# Fitting an antibody Fv to a helix and loop surface of HxlR

This site on the bacterial HTH-type transcriptional activator HxlR posed a problem of mixed chemistry. A loop placed an acidic side chain directly beside a basic one, while the helices interspersed nonpolar and aromatic groups with polar ones. A binder had to cover the greasy surfaces without leaving polar groups buried and unpaired.

Target sequence: MDRTMILDAYDPQCPIRNILARMSDKWSLLVIYTLSQIEKMRFGDLRRAIPDISQKMLTVTLRTLEEDGFVTRTIYPEVPPRVEYALTIRAHSLLPHIQSLIVWAKENMEPIICDRKKAAGGKR

Starting Fv, heavy and light chains: VH: QVQLVQSGAEVKKPGASVKVSCKASGYTFTRLSIHWVRQAPGQGLEWMGRIWTVSGYTKYAPRLQDRVTMTRDTSTSTVYMELSSLRSEDTAVYYCARLLNLGRNDYWGQGTTVTVSS VL: DVVMTQSPLSLPVTLGQPASISCKSSQSLDEFFFFSSLHWFQQRPGQSPRRLIYKASNRASGVPDRFSGSGSGTDFTLKISRVEAEDVGVYYCMQLDLLTATFGQGTRLEIK

In silico complex, binder last:
């Protein structure tokens, strides 16, 4: 692979790069995980399950996930209306990959934290 | 008042298929996944797979994934487990169960005996 | 693949005496993270299994306080402080992660 091919691989318009950036943020992963455990949840339930997320951030996160086909939003015509969120099949197909990353992180957590402390201690 | 009620015992010949049903009541069916677990005579519990009831997504044990199919019918709050190409070692009691990491309790069906004999 | 290994596989106990069952997992199960957890089940003769302990140490509803669970990481223990006749049966540990569950082999508890 020459240098020109390497530079082409970093095209900012790459769809894979865009997909990974949108789905891998902290809030998107937490929402996907939460809905994998309780298959249908209202906005307030999600907010309580992720206590450090702001209402604005949860709104944006759910919109992004809905736009990308990871979450469905269903409105039930009650008074007041009941709105529920659930994972799509596409989102379910992502769960094994999330699980693999978690397993890797658990195996490497102690060495990573240890190296982080050495780096900080080296600046004493 | 959560109940999982399974279909009745079955006797099958090798090479046939069996389809066991599990009807859920006493909770919102579409909130929690259903697992299937079997137990051969005198043996331990073997996890077969699970189905997420809203999406219909399934995950199967690798040993069985070529022969097992799980489906659900949300209108009747029922899940189904079908096992094909039956062998004598598939003789077992088959359970459906609602299993949760965060659940304080779980609920199991009464079990369905499937006997595979020539 | 997570492997769950129980010991002993057969546990004869005198009525009124304590019993202890060990479960070892091939991977760390982290109770502080919600990705995988260890649970204990009891199966009495002729019955469906039922949960005794969830998340390693929490008793399920209706479970007598003579049952307790402990442990973390890869090593877990179920204890019965005083065995009663109704405790006869097989005990299973189980791990449940995002996708799958795995049972231990079972420990058959019998009265001497």
């Amino acid at each position: 692979m020459d240098r020109t091919m390497i530079l082409d691989a970093y095209d900012p318009q790459c769809p894979i790069r865009n997909i990974l950036a949108r789905m891998s943020d902290k809030w998107s992963l937490l929402v996907i995980y939460t809905l994998s455990q309780i298959e249908k949840m209202r906005f307030g339930d999600l907010r309580r399950a992720i206590p450090d997320i702001s209402q604005k951030m949860l709104t944006v996160t759910l919109r992004t996930l809905e736009e990308d086909g990871f979450v469905t939003r269903t409105i039930y015509p009650e008074v007041p209306p009941r709105v529920e969120y659930a994972l799509t099949i596409r989102a379910h197909s992502l769960l094994p990959h999330i699980q693999s990353l978690i397993v890797w992180a658990k195996e490497n957590m102690e060495p990573i934290i240890c190296d982080r402390k050495k780096a900080a201690g080296g600046k004493r | 008042q959560v109940q999982l009620v399974q279909s009745g015992a079955e006797v099958k010949k090798p090479g046939a298929s069996v389809k066991v049903s599990c009807k859920a009541s006493g909770y919102t069916f579409t909130r929690l996944s259903i697992h299937w677990v079997r137990q051969a005579p005198g043996q331990g519990l073997e996890w077969m797979g699970r189905i997420w009831t809203v999406s219909g997504y399934t995950k199967y044990a690798p040993r069985l994934q070529d022969r097992v199919t799980m489906t659900r019918d949300t209108s009747t709050s029922t899940v189904y487990m079908e096992l094909s190409s039956l062998r004598s070692e598939d003789t077992a009691v088959y359970y459906c169960a609602r299993l949760l990491n965060l659940g304080r309790n779980d609920y199991w069906g009464q079990g369905t005996t499937v006997t595979v004999s020539s | 693949d997570v492997v769950m290994t129980q010991s002993p596989l057969s546990l004869p106990v005198t009525l009124g005496q304590p019993a202890s069952i060990s479960c070892k997992s091939s991977q760390s199960l982290d109770e502080f993270f919600f990705f995988s957890s260890l649970h204990w089940f009891q199966q009495r003769p002729g019955q469906s299994p039922r949960r005794l302990i969830y998340k390693a140490s929490n008793r399920a509803s209706g479970v007598p306080d003579r049952f307790s669970g402990s442990g973390s990481g890869t090593d877990f223990t179920l204890k019965i402080s005083r065995v009663e006749a109704e405790d006869v049966g097989v005990y299973y540990c189980m791990q449940l992660d995002l996708l799958t569950a795995t049972f231990g082999q079972g420990t058959r508890l019998e009265i001497k």

However plausible, the structures and binding effects described here were computed, not measured. Residues were numbered sequentially along each chain, without an antibody numbering scheme. Each mutant was compared with the template, meaning the best design up to that point.

## 1. Light F34A

Light F34, in CDR-L1, rested against target Y33. The thing to know about F34A was that it left the predicted interaction about the same, so the template stood. Alanine only grazed target Y33, suggesting that the contact between the two rings contributed little.

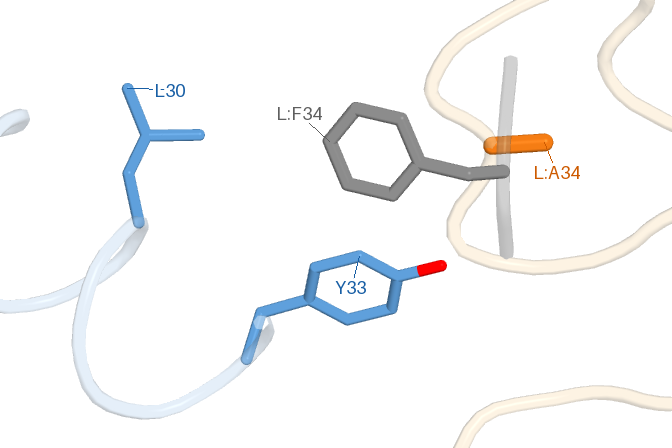
Light F34A near target L30 and Y33, with the old side chain gray, the new one orange and target residues blue. Only one of the repeated predictions is pictured each time, with dashes for its possible hydrogen bonds; some don't hold up in repeat predictions, and the text doesn't count them.

## 2. Light S28Y

Light S28, in CDR-L1, made a backbone hydrogen bond to target K106. With tyrosine swapped in, the mutant ended up binding much like the template in the prediction and was set aside. Tyrosine kept that bond and added packing against the lysine, while light L98 lost its backbone hydrogen bond to target Q99. Gain and loss may have cancelled.

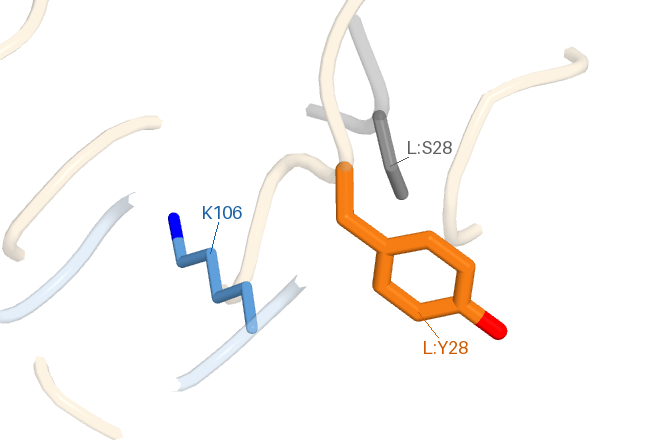
Light S28Y beside target K106.

## 3. Heavy R31D and light D97I

Heavy R31, in CDR-H1, shared a main-chain hydrogen bond with target E39, and light D97, in CDR-L3, lay against target Q99. With both mutations, the binder was expected to bind far less avidly, and neither was kept. It could not be placed reliably on the target. Repulsion between heavy D31 and target E39 was conceivable, but neither mutation was tested alone.

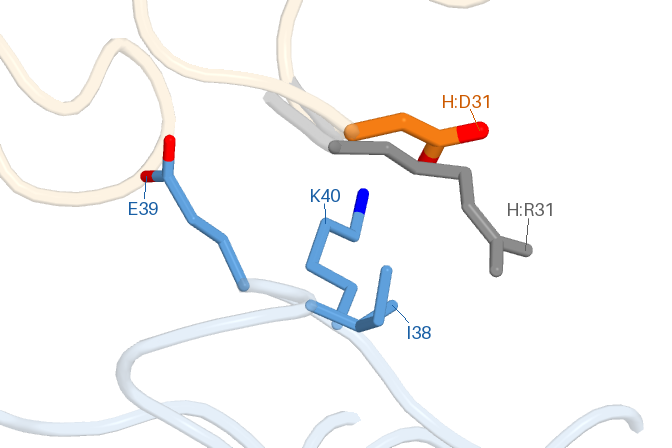
Heavy R31D, laid onto the template's pose, with target I38, E39 and K40.

## 4. Light F34I

Isoleucine replaced the light F34 ring that touched target Y33. The resulting mutant was computed to be about as tight a binder as the template, which stayed in place. Light I34 packed against that tyrosine and made a backbone hydrogen bond to it. An aromatic side chain again seemed unnecessary here.

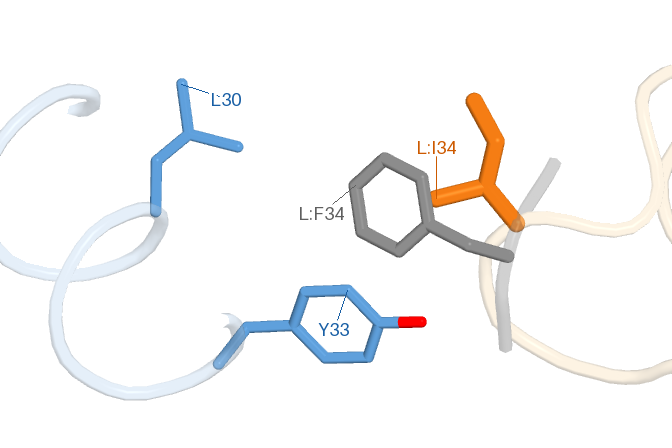
Light F34I with target L30 and Y33.

## 5. Heavy W52S and V54S

In CDR-H2, heavy W52 hydrogen-bonded to the backbone of target S36 and lay against target E39 and H92. Heavy V54 touched target E39 and K40, with a backbone hydrogen bond to the former. The point about this pair was that it left predicted binding essentially unchanged, and it was not adopted.

Both serines hydrogen-bonded to target E39, and heavy S52 also bonded to target H92. Heavy S33 gained a bond to the same glutamate as heavy T53 lost one. The new polar network may have compensated for the missing packing.

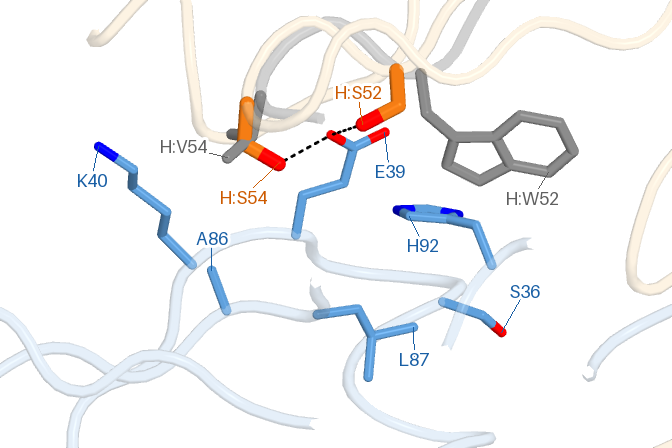
Heavy W52S and V54S among target residues including S36, E39, K40 and H92.

## 6. Heavy W52E

Here heavy W52, which spanned target S36, E39 and H92, was mutated alone. Swapping in glutamate gave a weaker predicted binder, so tryptophan stayed. Heavy E52 retained only the contact with target H92, the pose shifted, and heavy T30, R31 and S33 lost hydrogen bonds to the target loop. A carboxylate near target E39 may have driven the rearrangement.

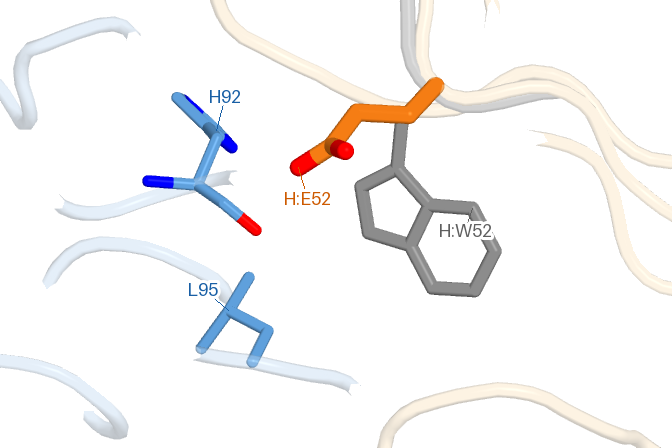
Heavy W52E with target H92 and L95, the old binder laid onto the new pose.

## 7. Heavy V54E

Heavy V54 sat against target E39 and K40, its backbone bonded to the glutamate. With V54E, the binder was predicted to bind more avidly, and this mutant became the template. Heavy E54 made the same contacts, so they did not explain the gain. A longer side chain or attraction to target K40 might have helped.

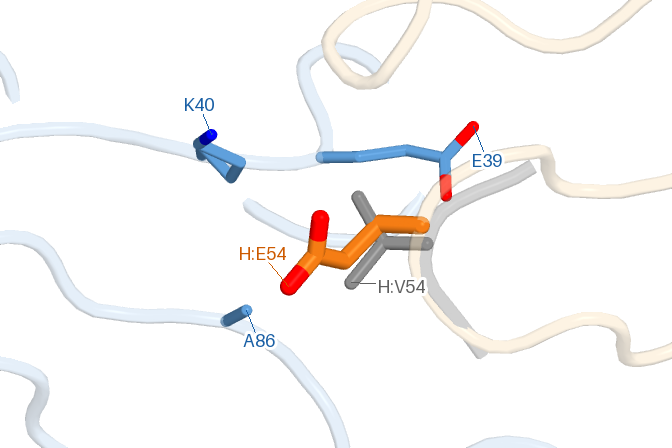
Heavy V54E with target E39, K40 and A86.

## 8. Heavy E54L and light F34P

Heavy E54 lay along target E39 and K40, while light F34 met target Y33. When the two mutations were evaluated together, the result was a tighter predicted binder, and both were carried forward.

Heavy L54 preserved the loop contacts, and light P34 kept the packing on target Y33 while adding a backbone hydrogen bond. Heavy R31 now touched target K40 and light F35 reached target I102, although heavy S33 lost its backbone bond to target E39. A negative charge at heavy 54 thus seemed dispensable, but this mutant could not apportion the credit.

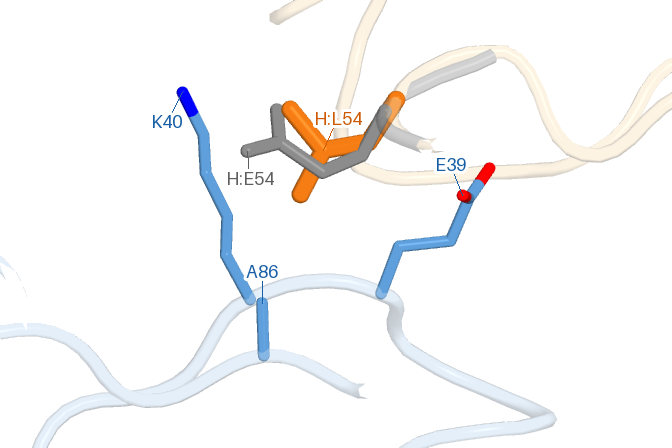
Heavy E54L with target E39, K40 and A86.

## 9. Heavy W52T

Heavy W52 still bonded to the backbone of target S36 and covered target E39 and H92. The thing to know about W52T was that it greatly weakened the modelled interaction, so it was dropped. Threonine touched the latter two residues but lost the hydrogen bond, and heavy Y57 left target I89. New CDR-H3 contacts with target T34 and Q37 did not compensate. Threonine perhaps supplied neither tryptophan's broad surface nor the polar network of the paired serines.

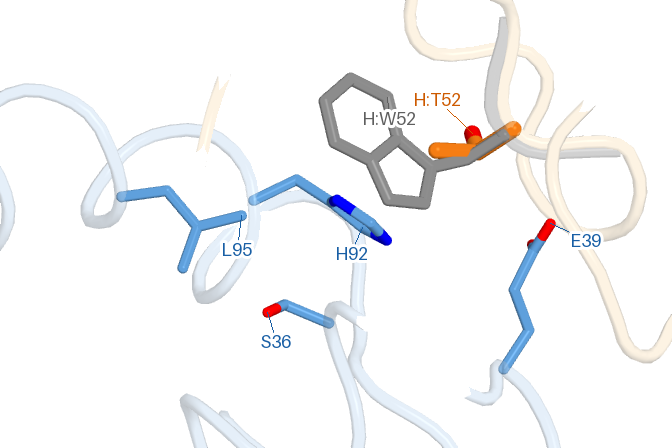
Heavy W52T with target S36, E39, H92 and L95.

## 10. Heavy T28D and L102M

Heavy T28, in CDR-H1, scarcely reached target K40, and heavy L102, in CDR-H3, leaned on target Q37. With aspartate and methionine swapped in, the mutant ended up a stronger predicted binder and became the template. Heavy D28 formed a salt bridge with target K40, heavy M102 stayed on target Q37, and heavy R31 gained packing against target I38. The charge pair was the most evident explanation, though neither mutation was isolated.

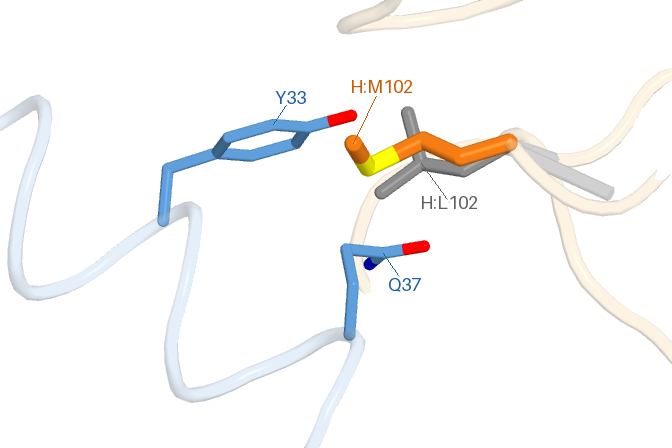
Heavy L102M with target Y33 and Q37.

## 11. Heavy W52K and Y57H

Heavy W52 contacted target S36, E39 and H92, while its CDR-H2 neighbor Y57 covered target I89 and H92. With both mutations, the binder was computed to bind far less avidly, and the template was retained. Lysine reproduced tryptophan's contacts, including the hydrogen bond, whereas histidine lost target I89. That loss or the cost of partly burying a charge could have outweighed the few contacts gained elsewhere.

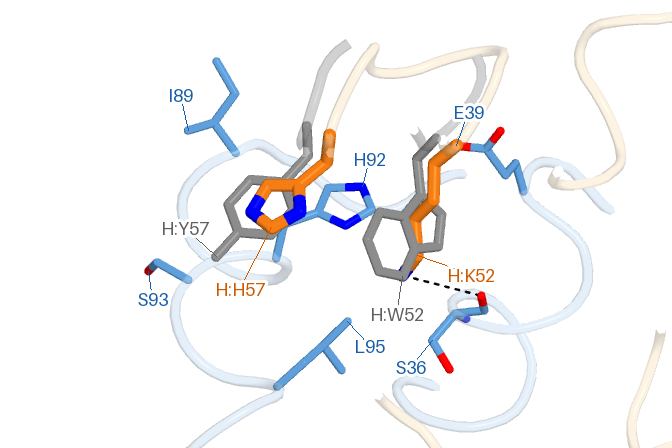
Heavy W52K and Y57H among target residues including S36, E39, I89 and H92.

## 12. Light L98F

Light L98, in CDR-L3, nestled among target Y33, I98 and Q99. The phenylalanine mutant was predicted to be about as tight a binder as the template and was not kept. The ring additionally reached target L95 and I102, while heavy R31 lost its packing on target I38. The patch apparently accommodated more bulk without rewarding it.

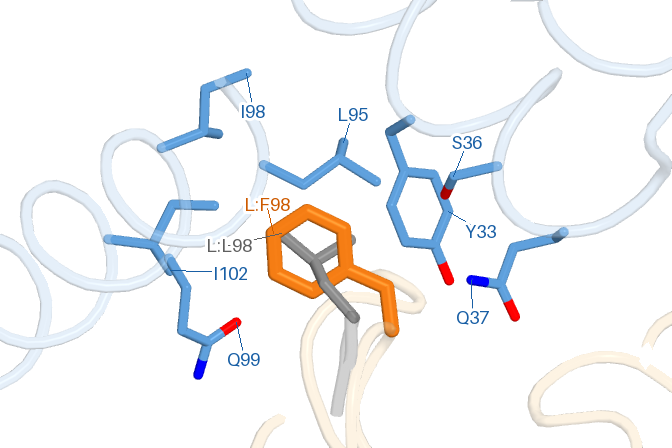
Light L98F among target residues including Y33, L95, I98, Q99 and I102.

## 13. Light Q27I and D97Y

Light Q27, in CDR-L1, just brushed target V103, and light D97 rested on target Q99. What mattered about this pair was that predicted binding hardly moved, leaving the template unchanged. Isoleucine packed against target V103, while tyrosine met target I102 and K106 instead of Q99. Backbone hydrogen bonds also appeared elsewhere, so the contacts did not explain the lack of gain.

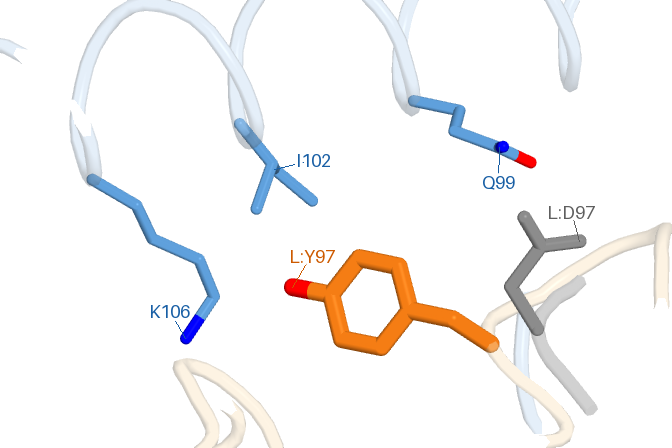
Light D97Y with target Q99, I102 and K106.

## 14. Heavy W52Y and light L99I

Heavy W52 engaged target S36, E39 and H92, and light L99, in CDR-L3, lay on target L95 and P96. Swapping in tyrosine and isoleucine left a weaker predicted binder, which was discarded. Both kept their packing partners, but heavy Y52 lacked the bond to the target S36 backbone, which heavy R50 took up. Heavy R31 also lost its bond to the target K40 backbone. Altered hydrogen bonding may have mattered, though either mutation could have been responsible.

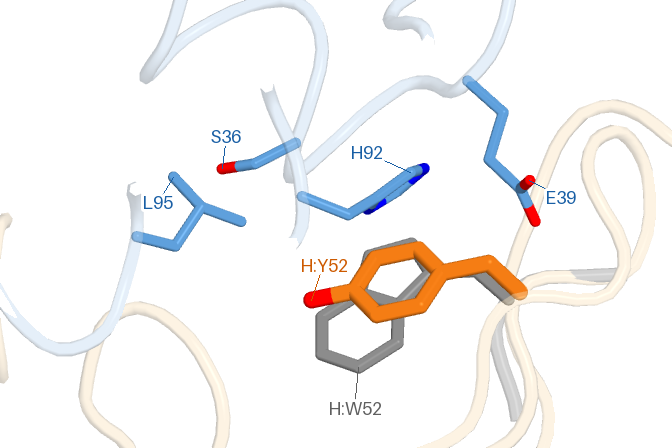
Heavy W52Y with target S36, E39, H92 and L95.

## 15. Heavy W52Y and light L98I

The same replacement of heavy W52, beside target S36, E39 and H92, was paired with one of light L98, which touched target Y33, I98 and Q99. With these mutations, the binder was expected to bind less avidly, and the template held. Tyrosine kept the bond to target S36 this time, while isoleucine traded target I98 for L95. Since both weaker mutants shared W52Y, the shape of the indole plausibly mattered beyond its hydrogen bond, although the light mutations confounded the comparison.

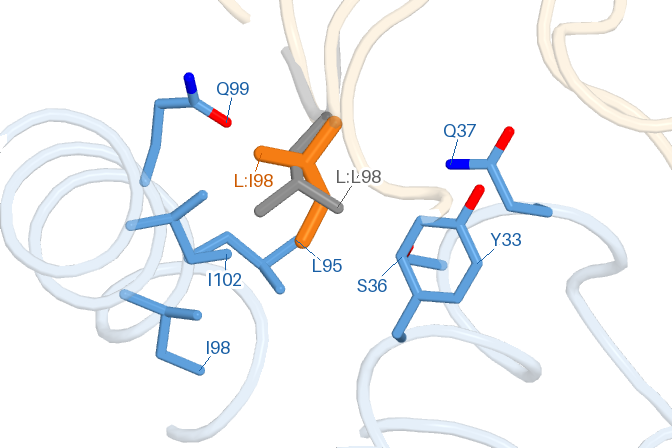
Light L98I among target residues including Y33, L95, I98 and Q99.

## 16. Light P34A

Light P34 packed against target Y33 and made a backbone hydrogen bond to it. The alanine mutant was modelled as about as tight a binder as the template, so proline stayed. Alanine had no persistent target contact, while light L98 gained a backbone bond to target Q99. This tolerance hinted that heavy E54L had mattered more in mutant 8.

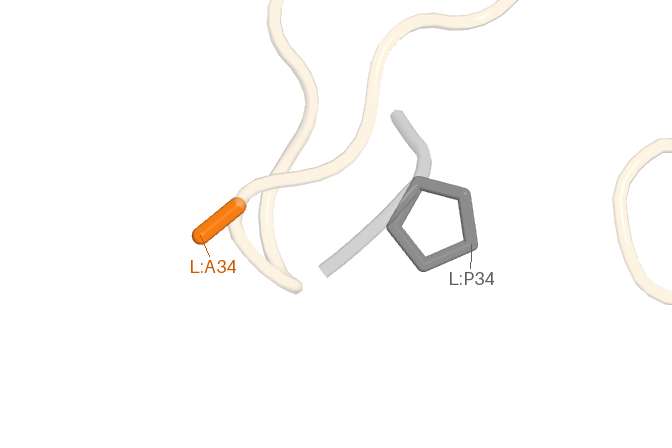
Light P34A, the old binder laid onto the new pose, with no target residue near enough to draw.

## The preferred design and what the predictions favored

Mutant 10 was the best overall, with far stronger predicted binding than the start and a confidently modelled interface. It carried heavy T28D, V54L and L102M, and light F34P.

Final sequence: VH: QVQLVQSGAEVKKPGASVKVSCKASGYDFTRLSIHWVRQAPGQGLEWMGRIWTLSGYTKYAPRLQDRVTMTRDTSTSTVYMELSSLRSEDTAVYYCARLLNMGRNDYWGQGTTVTVSS VL: DVVMTQSPLSLPVTLGQPASISCKSSQSLDEFFPFSSLHWFQQRPGQSPRRLIYKASNRASGVPDRFSGSGSGTDFTLKISRVEAEDVGVYYCMQLDLLTATFGQGTRLEIK

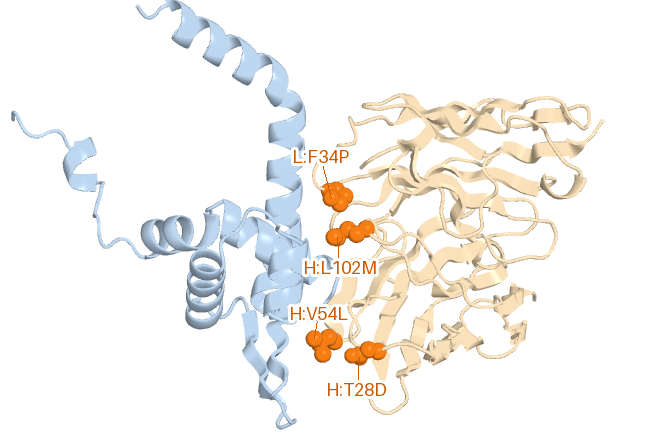
The final complex, with the target pale blue, the binder pale orange and side chains differing from the start as orange spheres.

The predictions favored a heavy chain that gripped the target's I38, E39 and K40 loop. Heavy T30, R31 and T53 supplied hydrogen bonds, an acid at heavy 28 paired with the lysine, and leucine at heavy 54 lay against both charged residues. Nearby, heavy M102 met target Q37, and the aromatic heavy W52 and Y57 flanked target H92.

On the helices, the favored design placed nonpolar light F35, L98 and L99 against target Y33, L95, P96, I98 and I102. Light 34 tolerated several side chains, and extra bulk at light 28 or 98 brought no predicted benefit. The predictions argued against combining heavy R31D with light D97I and, most consistently, against replacing heavy W52, whose loss was tolerated only when serines occupied both heavy 52 and 54.